# A nanobody against a cyanobacterial DUF2358 protein

The starting design was a 112-residue nanobody (VHH) set against a DUF2358 domain-containing protein from Cyanobacteriota. All interfaces were generated by a model, and binding effects were predicted from them rather than measured.

Target sequence: MDILEQIRLDYERFPYDQSYHLYAEDVYFKDPLNQFRGVDRYRRMISFISHWFKDVDLQLHGIDYSSPSQIDTRWTLSWIAPVPWQPRMRIPGRSELGLGDDGKVISHIDYWDCSRLSVLKQLFAWRA

Starting binder: EVQLVESGGGLVQAGGSLRLSCVASGITLSGRLLAWYRQPPGNERDWVATINPGGTGYADSVKGRFTVSRDNAKNTLYLQMNSLEPEDTATYYCWDKKDNIWGQGTLVTVSS

Numbering ran sequentially along each chain, not by an antibody scheme. Binder Y37, W47, T50 and W95 gathered around P68 in a target loop. Binder L33, P53, K97 and K98 met the target's L99 to G103 stretch, which included the acidic loop residues D101 and D102. CDR2 also reached target D2, I3 and Y65, while framework K63 formed a salt bridge with target D64.

## The CDRs at the target's N-terminus and acidic loop

Judged against the starting design, which served as the first reference, T56E conferred greatly diminished predicted binding. In CDR2, T56 had hydrogen-bonded through its backbone to target D2, but the mutant could not be placed reliably. Repulsion between glutamate and that aspartate was a possible cause.

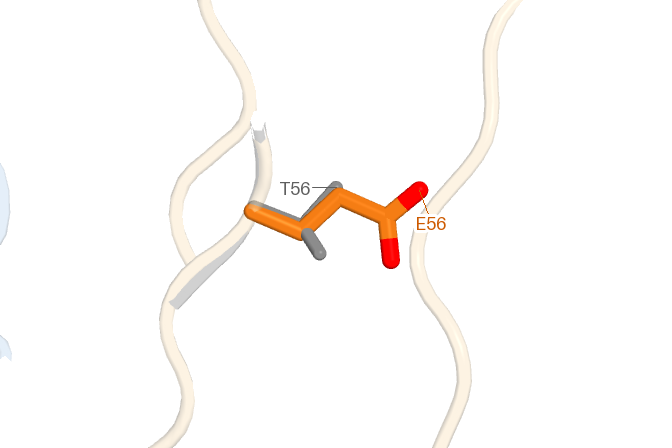
T56E laid onto the earlier pose, with the old side chain gray and the new one orange; target residues, blue in close-ups, were too distant to draw. Dashes in these pictures mark polar contacts in a single prediction; a bond that most other predictions lack is treated as absent in the text.

Predicted affinity following K97H increased sharply over the reference. In CDR3, lysine had lain against target S69 and G100 and formed a salt bridge with D101. Histidine instead packed against D101 and hydrogen-bonded to it, while binder A35 gained contact with target P68. The compact ring may have let the surfaces settle closer. This mutant became the reference.

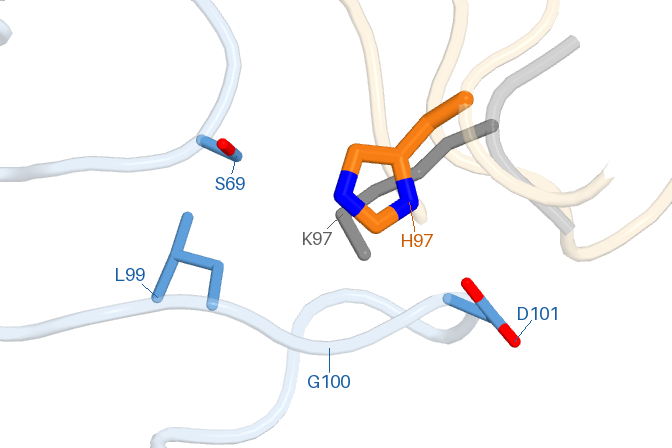
K97H with target S69, L99, G100 and D101.

The modelled interaction of the R32H mutant lost much of its strength against the reference. Both arginine and histidine at this CDR1 position only grazed target D101, so the contacts did not explain the loss.

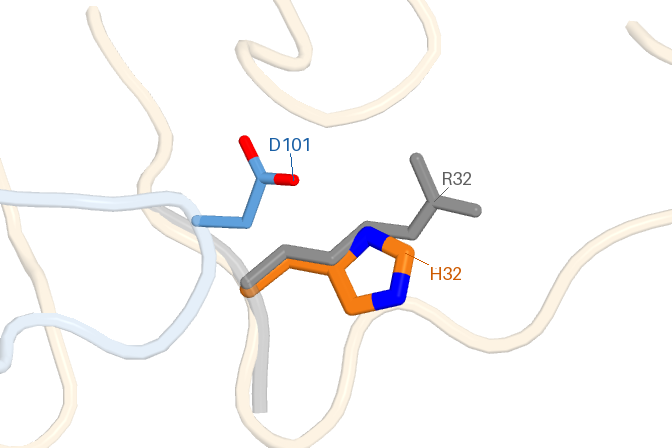
R32H with target D101.

When G54N went into the binder, predicted affinity rose. This CDR2 position kept its backbone hydrogen bond with target I3, and asparagine added packing against I3 and a hydrogen bond to the backbone of target G103. The amide apparently reached a partner that glycine could not. G54N joined K97H in the reference.

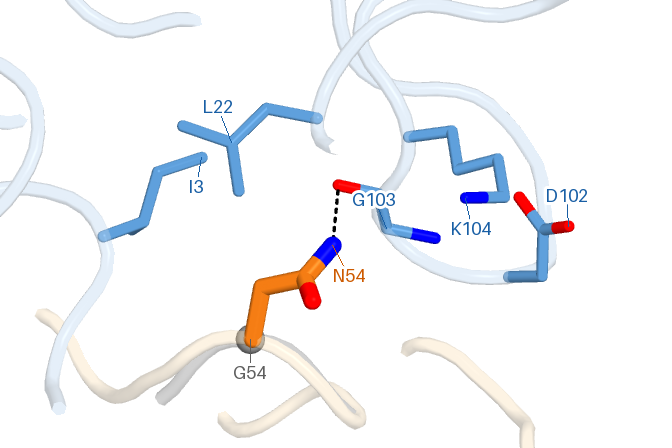
G54N with target I3, L22, D102, G103 and K104.

## CDR2 beside the target's Y65 strand

G57M amounted to a large downgrade in predicted binding. Glycine had only brushed target Y65, and the mutant gave no dependable binding arrangement. The position may have lacked room for methionine, or needed glycine's backbone flexibility.

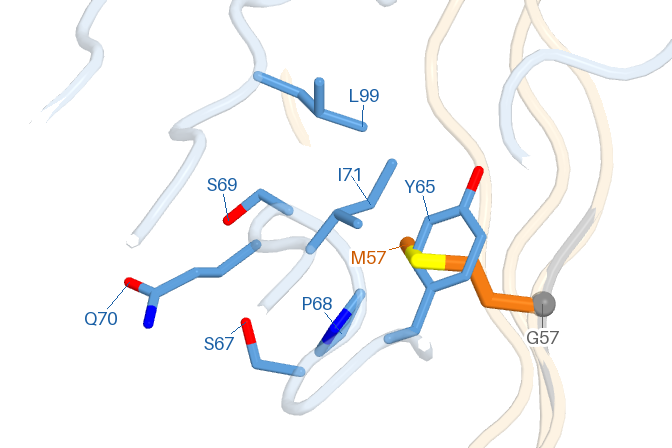
G57M laid onto the earlier pose, with target Y65, S67, P68, S69, Q70, I71 and L99.

Relative to the reference, Y58T was predicted to bind about the same. Tyrosine had made marginal contact with target D64, and threonine made no consistent contact, so the ring seemed to contribute little. The edit was not kept.

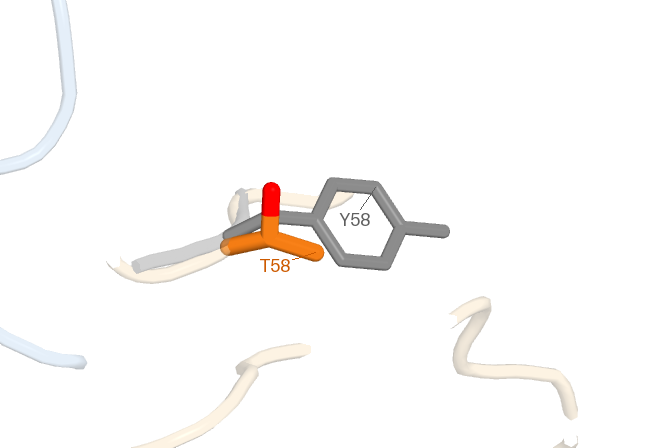
Y58T, with no target residue near enough to draw.

## CDR1 and CDR2 around target P68 and D101

Judged against the reference, L33G conferred weaker predicted binding. In CDR1, leucine had rested against target P68, S69 and L99. Glycine kept the backbone hydrogen bond with target D101 but lost that packing. The hydrogen bonds from binder T50 to target P68 and from binder H97 to target D101 also disappeared, although H97 gained contact with target G100. Leucine probably helped seat its neighbors.

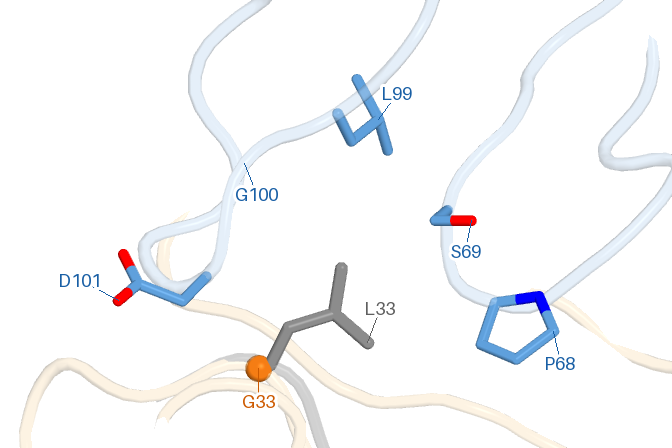
L33G with target P68, S69, L99, G100 and D101.

Following A35S, computed affinity decreased steeply from that of the reference. This CDR1 alanine had packed against target P68, which serine hardly reached, and binder L33 lost contact with target L99. A hydroxyl was presumably a poor match for the nonpolar proline ring.

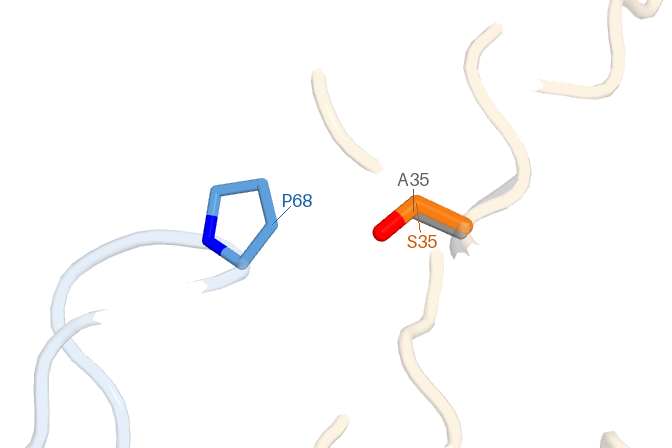
A35S with target P68.

The R32L mutant's modelled interaction kept roughly the strength of the reference, and the edit was not adopted. Leucine, like arginine, merely skimmed target D101. The positive charge therefore looked dispensable, and its removal was unlikely to explain the earlier histidine result.

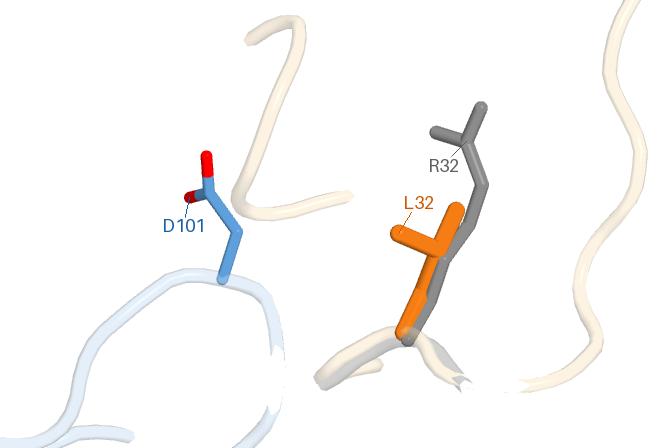
R32L with target D101.

With L33V in the binder, predicted affinity fell heavily. Valine retained target P68 but lost S69, L99 and the backbone hydrogen bond with D101, while binder T50 lost its hydrogen bond to P68. Since even glycine had preserved the D101 bond, valine's branching near the backbone may have disturbed the fit beyond simply shortening the side chain.

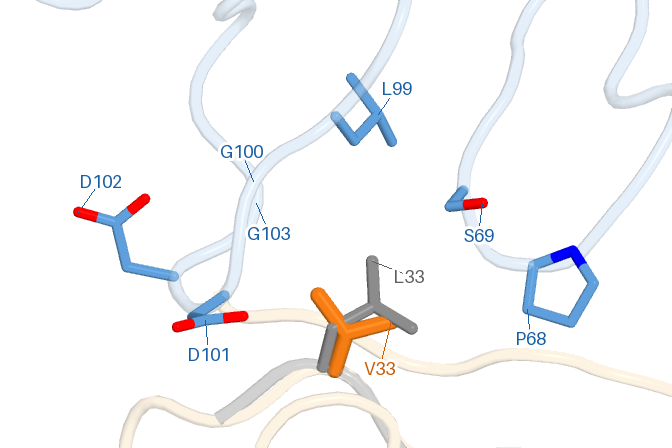
L33V with target P68, S69 and L99 through G103.

T50R came out as a major downgrade to predicted binding. In CDR2, threonine had packed against target Y65 and P68 and hydrogen-bonded to the P68 backbone. No trustworthy placement emerged for the mutant, whose long, charged side chain probably did not fit that snug site.

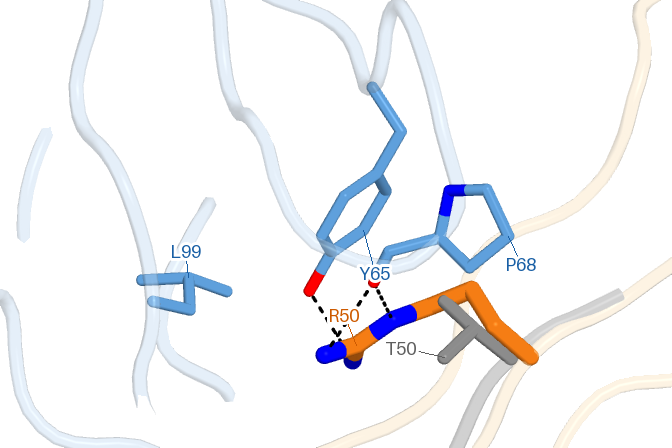
T50R with target Y65, P68 and L99.

Relative to the reference, G31R was expected to bind much the same, and it was not carried forward. Both residues at this CDR1 position stayed at the fringe of target D101 and D102. Adding a positive charge near the acidic loop produced no salt bridge.

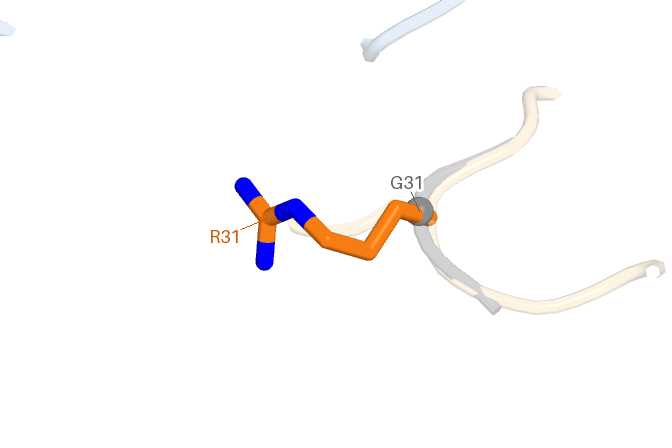
G31R, with no target residue close enough to show.

Compared with the reference, T50G conferred far poorer predicted binding. The binder adopted a different pose, in which position 50 had left target Y65 and P68 and only grazed Y16. Removing threonine's hydroxyl and packing surface apparently removed an anchor.

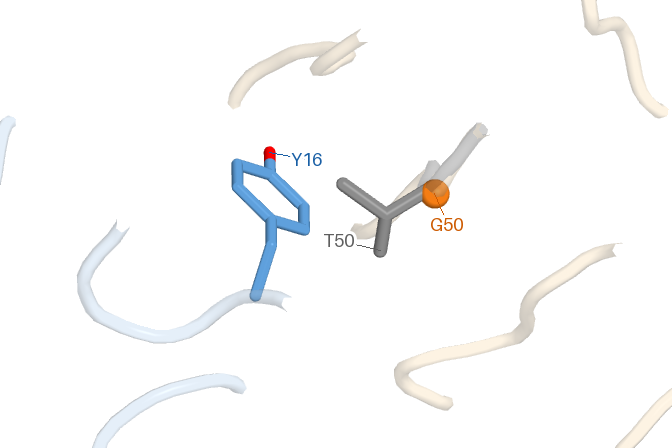
T50G with target Y16, the old binder laid onto the new pose.

Predicted affinity after L33D dropped far below that of the reference. The pose changed here too, and aspartate hydrogen-bonded to target S50 in place of all leucine's contacts. A carboxylate was probably unwelcome between nonpolar P68 and L99, close to the target's acidic loop.

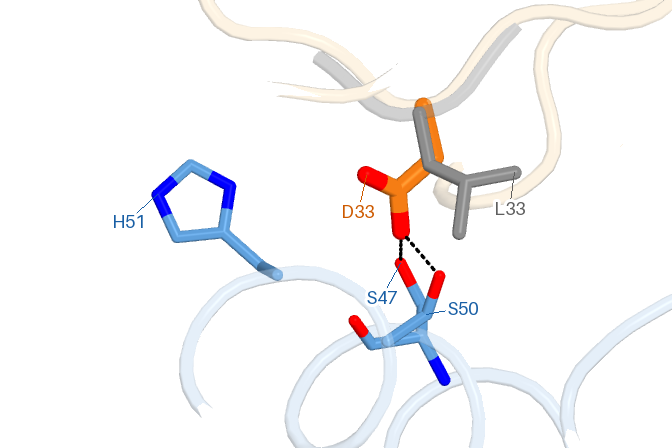
L33D with target S47, S50 and H51, the old binder laid onto the new pose.

## CDR2 from target D2 across to P68

The computed interaction of the T56Y mutant roughly matched the reference, which stayed unchanged. Tyrosine preserved the backbone hydrogen bond to target D2. Tolerance of this large ring suggested that glutamate's earlier penalty had come from charge rather than size.

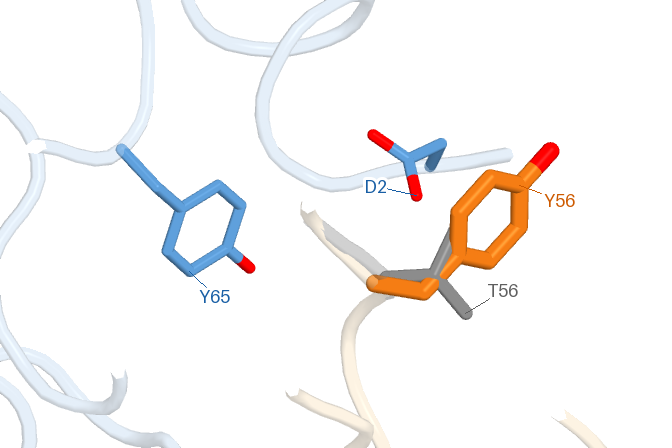
T56Y with target D2 and Y65.

When N52H was introduced, predicted affinity rose. Histidine kept asparagine's hydrogen bond to target Y65 and its packing against G103, and also reached I3 and L99. Binder N54 gained contact with target L22, although binder L33 and A35 no longer packed against target P68, nor binder T50 against target Y65. The ring's added nonpolar contact apparently outweighed those losses. N52H entered the reference alongside G54N and K97H.

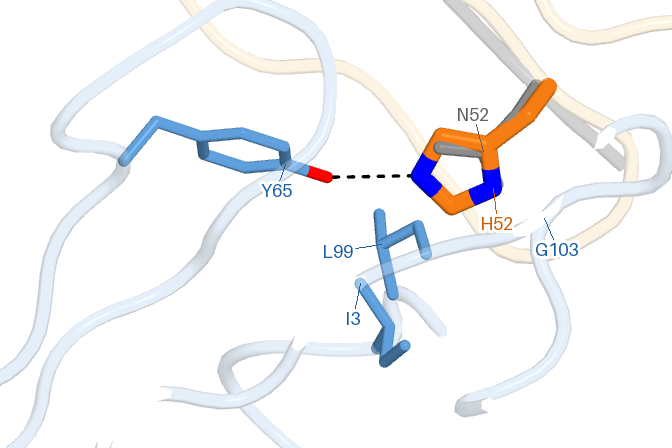
N52H with target I3, Y65, L99 and G103.

T50F registered as a severe downgrade in modelled binding. Phenylalanine packed against target Y65 and P68 but could not supply threonine's hydrogen bond. Binder L33 and A35 regained P68, yet binder L33, N54 and W95 lost target L99, L22 and P68, respectively. Together with arginine and glycine, this pointed to a need for a small hydrogen-bonding side chain.

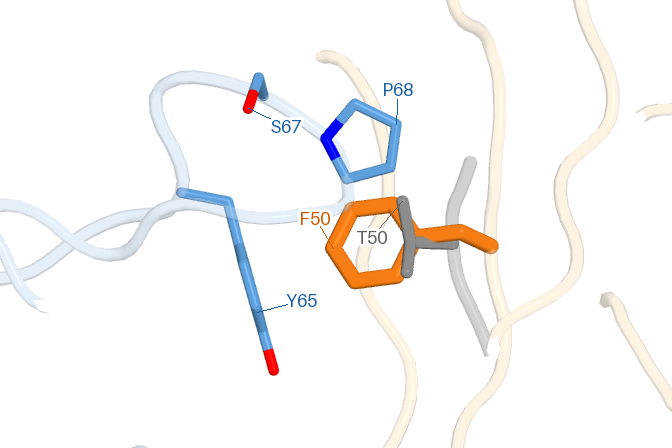
T50F with target Y65, S67 and P68.

Relative to the reference, H52M was predicted to bind worse. Methionine lay against target I3, Y65, L99 and G103 but lacked the hydrogen bond to Y65, and binder N54 lost target L22. Asparagine had offered the bond and methionine the broader packing, so histidine probably benefited from combining them.

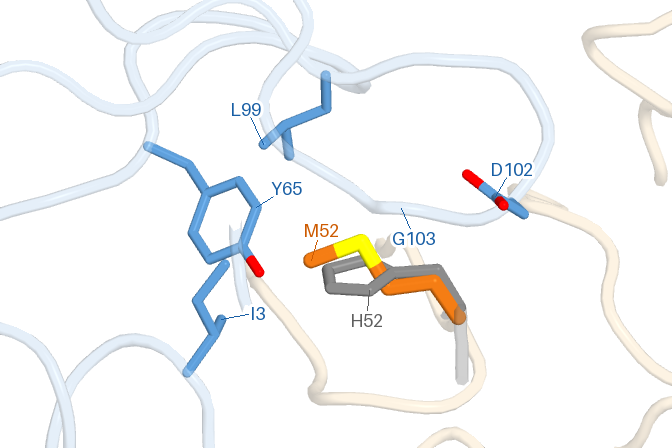
H52M with target I3, Y65, L99, D102 and G103.

## The interface as a whole

The best design carried N52H, G54N and K97H. It was predicted to bind far better than the start, with a confidently modelled interface.

Final binder: EVQLVESGGGLVQAGGSLRLSCVASGITLSGRLLAWYRQPPGNERDWVATIHPNGTGYADSVKGRFTVSRDNAKNTLYLQMNSLEPEDTATYYCWDHKDNIWGQGTLVTVSS

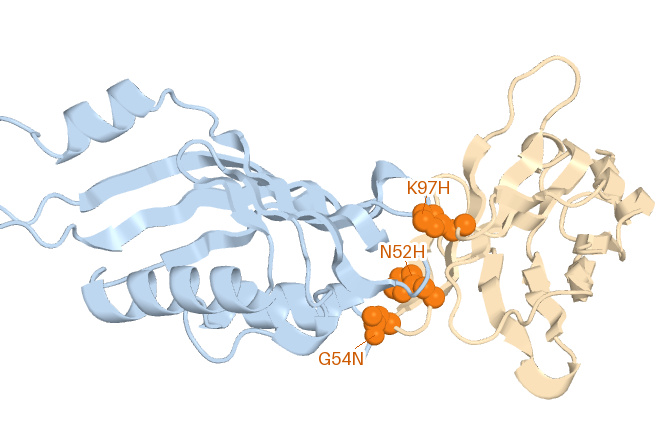
The final complex, with the target pale blue, the binder pale orange and the side chains that differed from the start as orange spheres.

The predictions favored compact side chains that combined packing with hydrogen bonding: binder H97 at target D101, H52 among target I3, Y65, L99 and G103, N54 at target I3, L22 and G103, and T50 at target P68. They also favored leucine at binder position 33, long and nonpolar enough to reach target L99, with alanine at 35 and glycine at 57. The binder's aromatic Y37, W47 and W95 flanked target P68 but were never edited.

Binder positions 31 and 58 tolerated the edits tried without predicted gain, as 32 tolerated leucine and 56 tyrosine. The predictions argued against shortening or charging L33, enlarging or removing the T50 side chain, and giving up the hydrogen bond at 52. They also disfavored histidine at 32, serine at 35, glutamate at 56 and methionine at 57.